How does a helical binder grip a surface where oily and aromatic side chains lie among lysines, arginines and glutamates? It has to cover the nonpolar patches without leaving nearby charges stripped of water and unpaired. That is the problem posed by this site on a bacterial DUF2383 domain-containing protein.

The target sequence: MAKNTKNNDEQQADEVKVCADENNCDVDKTLSVLSDLYKNVTMAQNAVKTLLPYVEDGEMTKTLHSQVETYDKYIEQIGTLAETLNFEPTPAPNFALGMAGMGIRMKMMTDRSTSHIAKIMLQGTLNGMIELYRLAKLSDVVHPEVALFTRRLLKYEEGRFEEMKSRL

The starting design, a 75-residue minibinder: MARRASRRRRREARARMRRLARRLRRKKRRLESEIAATRAIADTVLEFRDVAEEYGLDDEELADELEELRDEFFD

The two are predicted to dock like this:
């Protein structure tokens, strides 16, 4: 029995219920963290996509393509979580994505070595990890599936940091 | 429910991280290669994570220490 045309008050009550007795979570913080996770993943993917045309090493190309595909899967998982919570997460603004991409392209004008690409990745990954550690602090008050996703993404980024360090 | 590490343990963790940062600062002054400097910084980031795990430092405190390390050594 579909209720896809509910009024706004009824839809808002359904969203609050998702975090009520069964999950015992903070709705506002859950949705805020989910939006921040979405921005984190999309910024990271944008950086990798911007770097890929400059990569000449075959193993680095393979690694970065695999990383883009993993971010695609994480974006899909965020979408599924958002749909379950009847929420549309806020994307990174096009202005921010464009500025980050331009910064990377400028750096590639002077040095396209595998080590320089690894350095850029290390800096960006550390920035993302710092944000994810702060989001992980909220694990006790957000929806459990959002908390688990935060930890999964954080562990993935830690592995990416180690991988890029090995390619310096 | 995970318990926060004691005040004493948290002070010890931060002190150890600050000693690692001083070691990195000395090492970086002697390094002439940007790549070698970057590797030393990345090593220290991973050492911060290891210290946080060993002492039970919470994630936000680790983020604060990593942010300070990043701001000093990555540009």
């Amino acid at each position: 029995m579909a209720k896809n045309t509910k009024n706004n008050d009824e839809q808002q009550a359904d969203e609050v219920k998702v975090c009520a007795d069964e999950n015992n979570c903070d709705v506002d913080k859950t949705l805020s963290v989910l939006s921040d996770l979405y921005k984190n993943v999309t910024m990271a993917q944008n950086a990798v996509k911007t770097l890929l045309p400059y990569v000449e090493d075959g193993e680095m190309t393979k690694t970065l393509h695999s990383q883009v595909e993993t971010y695609d899967k994480y974006i899909e998982q965020i979408g599924t979580l958002a749909e379950t919570l009847n929420f549309e997460p806020t994307p990174a603004p096009n202005f921010a994505l464009g500025m980050a991409g331009m910064g990377i392209r400028m750096k590639m004008m002077t040095d396209r070595s595998t080590s320089h690409i690894a350095k850029i990745m290390l800096q960006g990954t550390l920035n993302g990890m710092i944000e994810l550690y702060r989001l992980a602090k909220l694990s006790d008050v957000v929806h459990p599936e959002v908390a688990l996703f935060t930890r999964r993404l954080l562990k993935y980024e830690e592995g990416r940091f180690e991988e890029m360090k090995s390619r310096l | 429910m995970a318990r926060r590490a004691s005040r004493r343990r948290r002070r010890e963790a931060r002190a150890r991280m600050r000693r690692l940062a001083r070691r990195l600062r000395r090492k970086k002054r002697r390094l002439e290669s940007e790549i070698a400097a970057t590797r030393a910084i990345a090593d220290t980031v991973l050492e911060f994570r290891d210290v946080a795990e060993e002492y039970g430092l919470d994630d936000e405190e680790l983020a604060d220490e990593l942010e300070e390390l990043r701001d000093e050594f990555f540009d």

Every structure and binding effect described here is predicted by computation, and none is measured. The binder meets the target with its second and third helices. Each trial applies a set of mutations, always to the binder, and is compared with the template, the best design so far.

Q: Trial 1 is E60L/F74Y, both in the third helix. Glu60 rests against the target's Lys137, and Phe74 against its Gln123 and Leu126. How does the variant compare?

A: It ranks far lower, and the starting design remains the template. Both new residues keep the old partners, so the contacts alone do not explain the drop. Losing a negative charge near Lys137 or bringing a hydroxyl near Leu126 could each be costly.

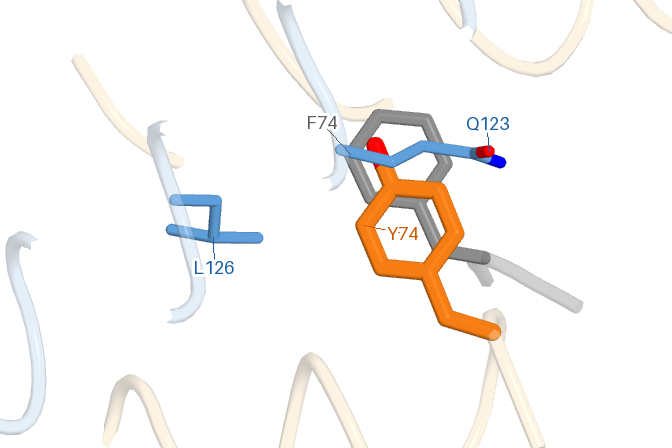
F74Y beside target Gln123 and Leu126, with the old side chain gray, the new one orange and target residues blue. Throughout, dashed lines are the polar contacts of just the one model drawn; the text follows the consensus of the predictions, so the two can differ.

Q: Trial 2 is I35S/R49I/E60D. In the second helix, Ile35 lies against target Ser115 and Leu168, and Arg49 forms a salt bridge with target Glu158. Glu60 touches target Lys137. What happens?

A: The modelled interaction gets much weaker, and the variant is dropped. No reliable binding arrangement emerges, so new contacts cannot be read. Removing both a nonpolar contact and a charge pair may be too much, though shortening Glu60 could also matter.

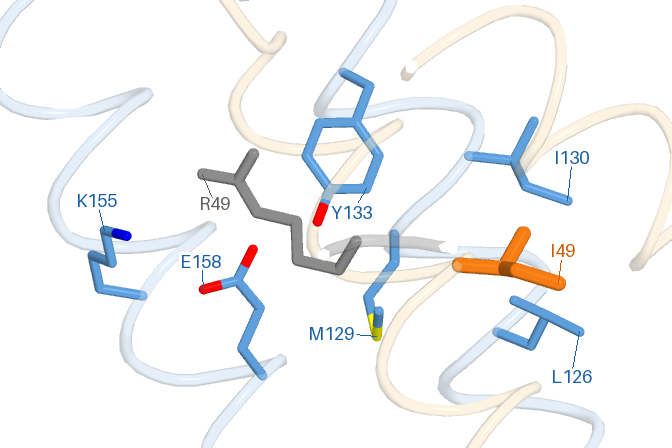
R49I overlaid on the template's pose, near target Tyr133, Lys155 and Glu158.

Q: Trial 3 is R7P/T38D. Arg7, in the first helix, has no lasting contact with the target. Thr38, in the second, sits against target Lys119 and Leu168. What is the effect?

A: The modelled interaction gets stronger, and this variant becomes the template. Asp38 keeps both neighbors and adds a salt bridge to Lys119, while binder Glu67 stops packing against target Ile130. The new charge pair is the likeliest cause. Pro7 stays clear of the target, but an indirect contribution cannot be excluded.

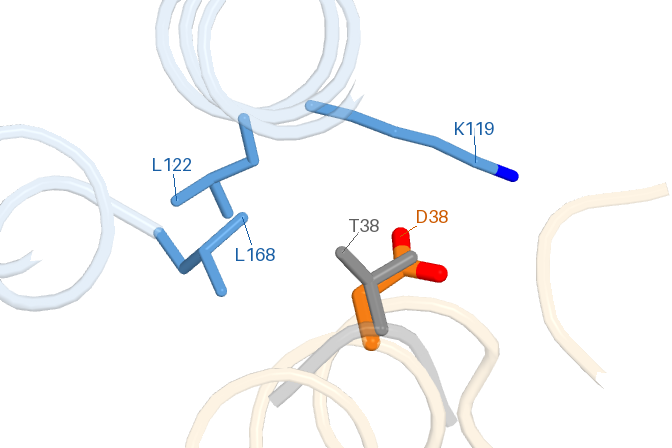
T38D with target Lys119, Leu122 and Leu168.

Q: Trial 4 is A63G/E67D. Both residues face target Arg134 from the third helix, Ala63 by packing and Glu67 through a salt bridge. Where does this pair rank?

A: Lower than the template, which stays. Asp67 preserves the bridge and packs against Ile130 and Arg134, but Gly63 only grazes the target. Glycine removes a methyl group and tends to loosen helices, making it the more plausible culprit.

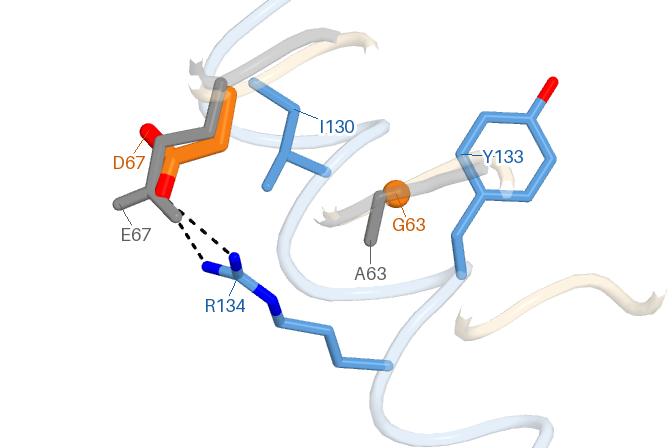
A63G and E67D with target Ile130, Tyr133 and Arg134.

Q: Trial 5 is A42S/R49D/D59E. Ala42, in the second helix, meets target Phe161 and Lys165. Arg49 now pairs with target Glu158 and Glu162. Asp59, early in the third helix, touches target Tyr133 and pairs with Arg151. What follows?

A: The variant falls far below the template, with no dependable placement on the target. Asp49 would put a negative charge opposite acidic residues, a likely source of repulsion, although the other mutations may share the blame.

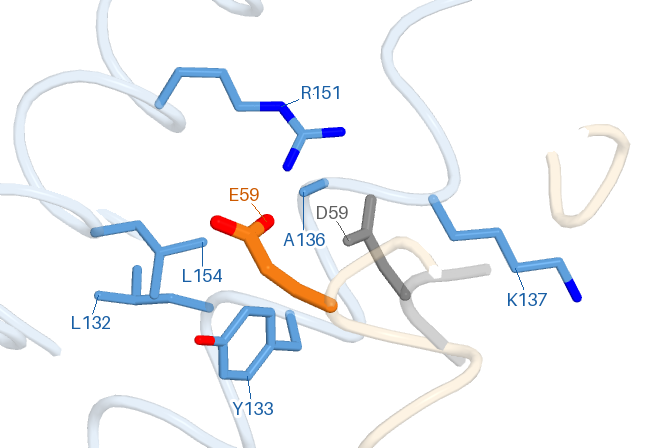
D59E overlaid on the template's pose, near target Tyr133, Lys137 and Arg151.

Q: Trial 6 is I35A/F74W/D75G. Ile35 contacts target Ser115 and Leu168, Phe74 contacts target Gln123 and Leu126, and the terminal Asp75 just brushes Gln123. How does it fare?

A: It ranks higher, and all three mutations enter the template. Trp74 keeps the old partners and also reaches Leu122 and Phe161. Ala35 hardly meets the target, and Gly75 has no persistent contact. The larger indole ring probably helps by covering more nonpolar surface, though this trial does not isolate it.

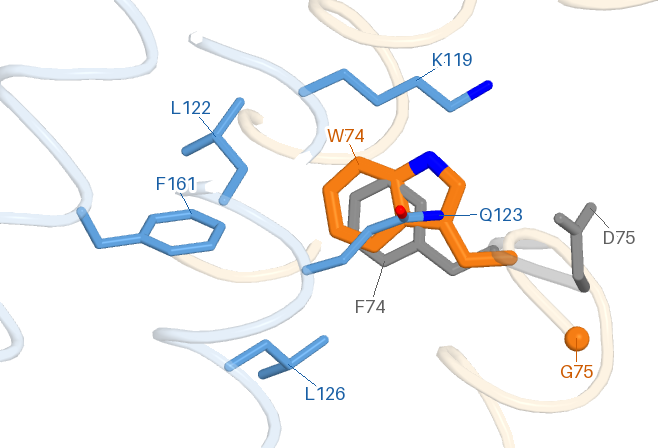
F74W and D75G with target Leu122, Gln123, Leu126 and Phe161.

Q: Trial 7 is A42N/W74F. Ala42 lies against target Phe161 and Lys165, while Trp74 spans target Leu122, Gln123, Leu126 and Phe161. What is the result?

A: A much weaker modelled interaction, with no trustworthy pose, leaves the template unchanged. Phenylalanine would give up the indole's reach, but earlier templates docked with Phe74. That suggests a further cost from placing a polar asparagine against Phe161.

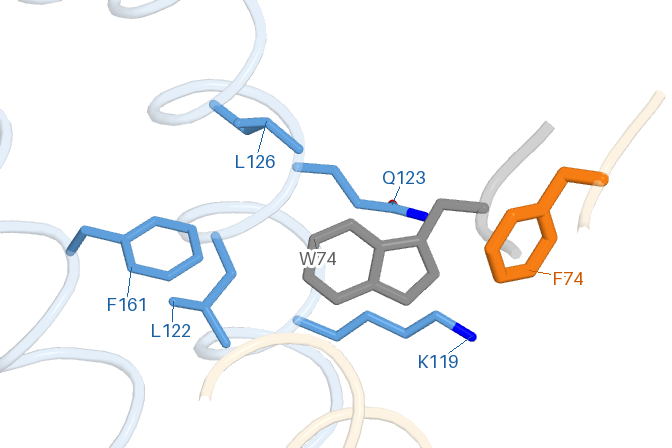
W74F overlaid on the template's pose, near target Leu122, Gln123, Leu126 and Phe161.

Q: Trial 8 is E34L/V45I/D58E. In the second helix, Glu34 pairs with target Lys119, and Val45 touches target Leu126 and Phe161. Asp58, in the following loop, pairs with target Lys137. What do these mutations do?

A: They send the design far down the ranking and are discarded. The binder shifts, bringing Ile45 against target Met102. Leu34 and Glu58 find no stable partners, Arg49 loses its bridge to Glu158, and Trp74 leaves Phe161. Lost charge pairs or a poorer fit at position 45 might drive the move.

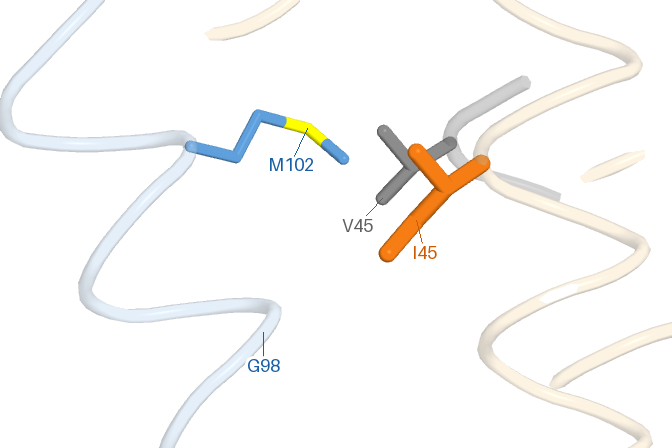
V45I with target Gly98 and Met102, the old binder overlaid on the variant's pose.

Q: Trial 9 is A42I/D58E/D59I. Ala42 contacts target Phe161 and Lys165, Asp58 bridges to target Lys137, and Asp59 meets target Tyr133 and Arg151. Which way does it go?

A: The modelled interaction gets weaker, so the template stands. Ile42 adds Leu122 and Leu168 to its neighbors, and Ile59 lies on Tyr133 and Ala136. However, the bridges at 58 and 59 are gone, binder Leu66 loses target Leu126, and Trp74 loses Phe161. The bulkier Ile42 may prop the surfaces apart, showing how local gains can accompany losses elsewhere.

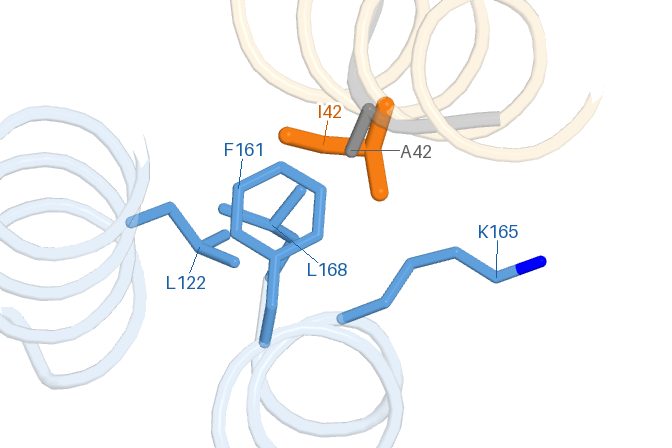
A42I with target Leu122, Phe161, Lys165 and Leu168.

Q: Trial 10 is E34K/R39I. Glu34 pairs with target Lys119. Arg39, also in the second helix, packs against target Leu168 and hydrogen-bonds to the backbone there and at Lys165. How does it rank?

A: About level with the template, which is kept. Lys34 makes no regular contact, and Ile39 retains only the packing against Leu168. The lost polar interactions appear dispensable, perhaps because water competes for them and Asp38 is available to Lys119.

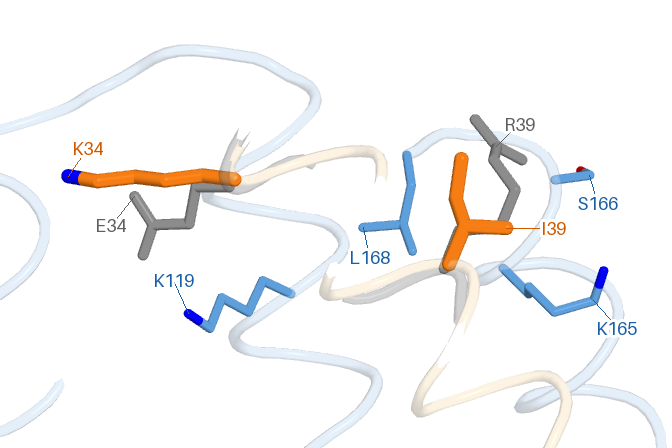
R39I and E34K with target Lys119, Lys165 and Leu168.

Q: Trial 11 is E34Q/R49K/D59A. On the target, Glu34 pairs with Lys119, Arg49 with Glu158 and Glu162, and Asp59 with Arg151 while touching Tyr133. What changes?

A: The modelled interaction is essentially unchanged, and so is the template. Gln34 merely skims Lys119, Lys49 rests against Glu158, and Ala59 stays on Tyr133. None keeps a salt bridge, so those bridges seem optional here, though Lys49 still offers positive charge to an acidic patch.

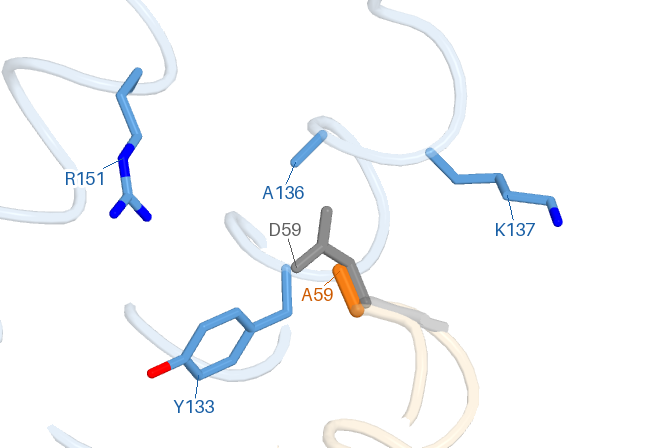
D59A with target Tyr133, Ala136, Lys137 and Arg151.

Q: Trial 12 is R39Y/D59Y/E67D. Arg39 engages target Lys165 and Leu168, Asp59 meets target Tyr133 and Arg151, and Glu67 pairs with target Arg134. What is the outcome?

A: It roughly ties the template and is not adopted. Tyr39 packs against Lys165 and Leu168, Tyr59 against Tyr133 and Ala136, and binder Ala42 now reaches Leu122. Added packing may offset the lost polar bonds. Asp67 keeps its bridge, and its tolerance here strengthens the suspicion of Gly63 in trial 4.

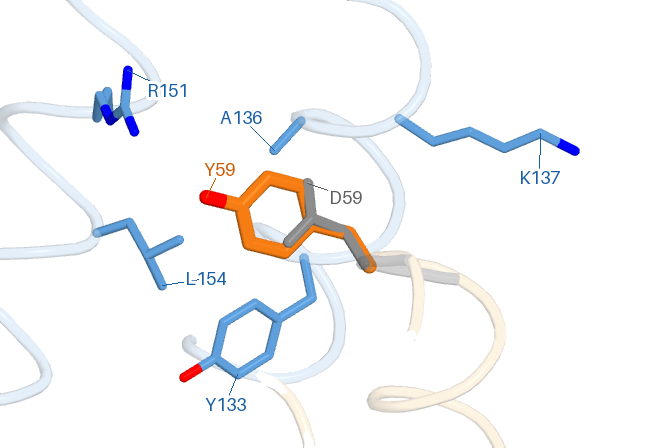
D59Y with target Tyr133, Ala136, Lys137 and Arg151.

Q: Trial 13 is D38L/V45M. Asp38 touches target Leu168 and pairs with Lys119, while Val45 lies against target Leu126 and Phe161. How does this compare?

A: The variant ranks lower and is set aside. Both new residues keep their neighbors, but Leu38 cannot form the salt bridge. Binder Glu34 also comes near the like-charged target Asp111, and Leu66 loses Leu126. Together with trial 3, this suggests that an acid suits position 38, although Met45 may contribute to the decline.

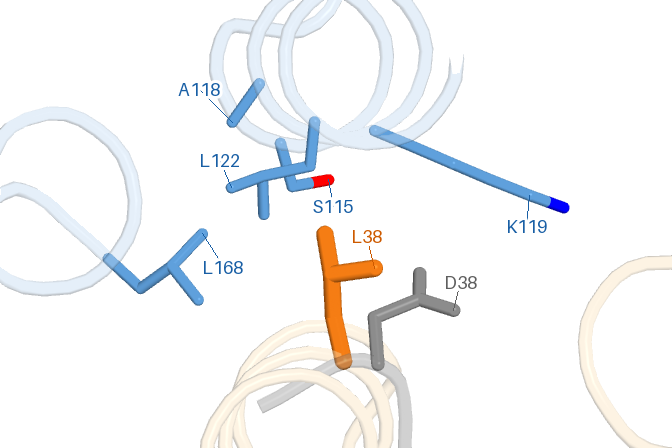
D38L with target Lys119, Leu122 and Leu168.

Q: Trial 14 is R49K/E60K/A63M. Arg49 pairs with target Glu158 and Glu162, Glu60 rests on target Lys137, and Ala63 on target Arg134. What happens to the ranking?

A: It drops steeply, no credible pose is found, and the template holds. Lys49 was tolerated in trial 11, which points toward the other mutations. Lys60 may repel Lys137, and Met63 may crowd Arg134.

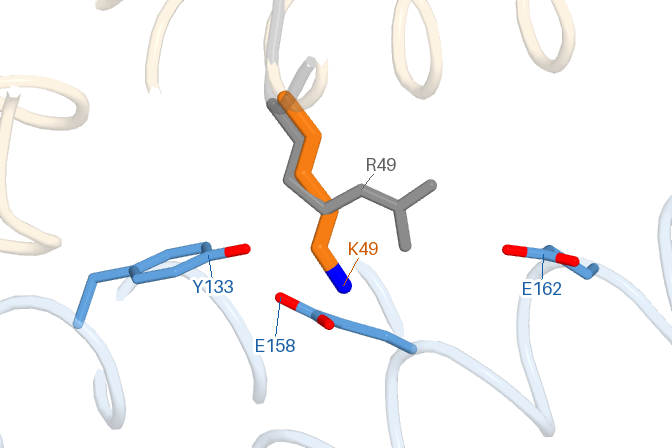
R49K overlaid on the template's pose, near target Tyr133, Glu158 and Glu162.

Q: Trial 15 is P7R/D59P. Pro7 makes no sustained target contact, whereas Asp59 meets target Tyr133 and Arg151. What is predicted?

A: The modelled interaction becomes far weaker, without a settled pose, and neither mutation is kept. The starting design docked with Arg7, so Pro59 is the stronger suspect. Since alanine and tyrosine were tolerated at 59, proline's constraint on the backbone is a likelier cause than the missing charge.

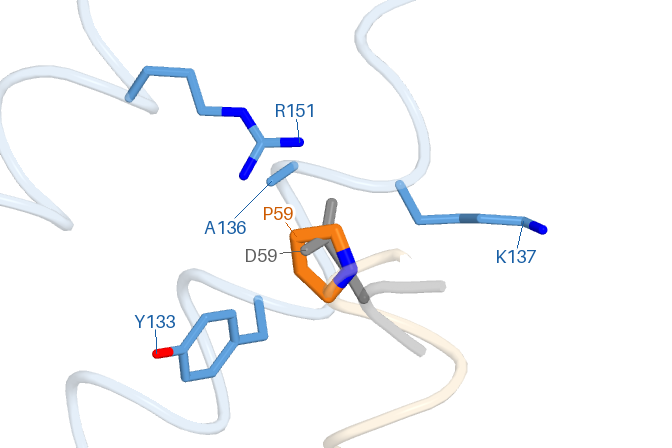
D59P overlaid on the template's pose, near target Tyr133, Ala136, Lys137 and Arg151.

Q: Trial 16 is R14Q/A37I/D59P. Arg14 in the first helix and Ala37 in the second lack steady target partners, and Asp59 contacts target Tyr133 and Arg151. How does this set do?

A: It ranks far lower and is rejected, again with no reliable pose. Pro59 is common to this trial and the previous one, which supports the idea that it disturbs the start of the third helix.

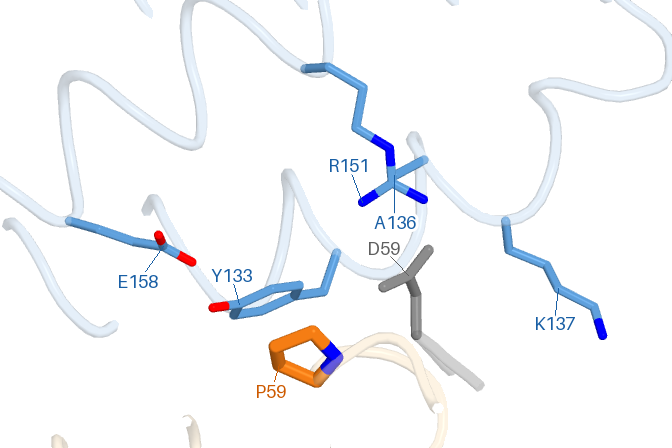
D59P overlaid on the template's pose, near target Tyr133, Arg151 and Glu158.

Q: Trial 17 is A42G/L62S/R70Y. Ala42 contacts target Phe161 and Lys165. In the third helix, Leu62 lies on target Tyr133, and Arg70 packs against target Leu126 and Ile130 while hydrogen-bonding to Asn127. What results?

A: The modelled interaction gets much weaker, and the template is retained. The binder adopts a different pose, with Gly42 lacking a steady partner, Ser62 on target Phe95, and Tyr70 on target Met102 and Arg105. Altering so much central packing at once probably undermines the original fit.

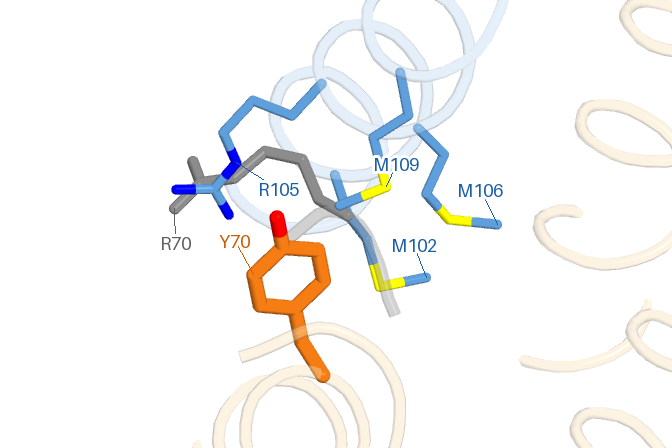
R70Y with target Met102, Arg105, Met106 and Met109, the old binder overlaid on the variant's pose.

The best design is the template from trial 6, carrying R7P/I35A/T38D/F74W/D75G. It ranks far higher than the start, and its interface is predicted with confidence.

The final sequence: MARRASPRRRREARARMRRLARRLRRKKRRLESEAAADRAIADTVLEFRDVAEEYGLDDEELADELEELRDEFWG

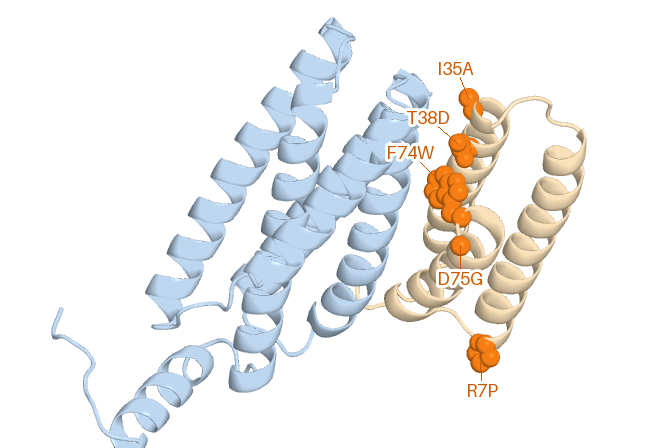
The final complex, with the target pale blue, the binder pale orange and side chains that differ from the start as orange spheres.

The predictions favor a close-fitting nonpolar center. On the binder, that means a small Ala42 against target Phe161, Val45 and Leu46 alongside it, and a broad aromatic Trp74 over target Leu122, Leu126 and Phe161. Leu62, Leu66 and Arg70 extend the cover across target Tyr133 and Ile130, although Leu46 and Leu66 were never varied.

Around that center, the predictions favor an acid at binder position 38 for target Lys119, a positive residue at 49 for Glu158 and Glu162, and an acid at 67 for Arg134. Asp58, Glu60 and Ala63 are worth keeping, since every variant that changed them ranked lower. Positions 34, 39 and 59 are more forgiving. The changes to avoid are proline at 59, glycine in the contacting helices, polar or bulky residues at 42, and charge reversals at 49 or 60. All these preferences are inferred from mutations made in combination.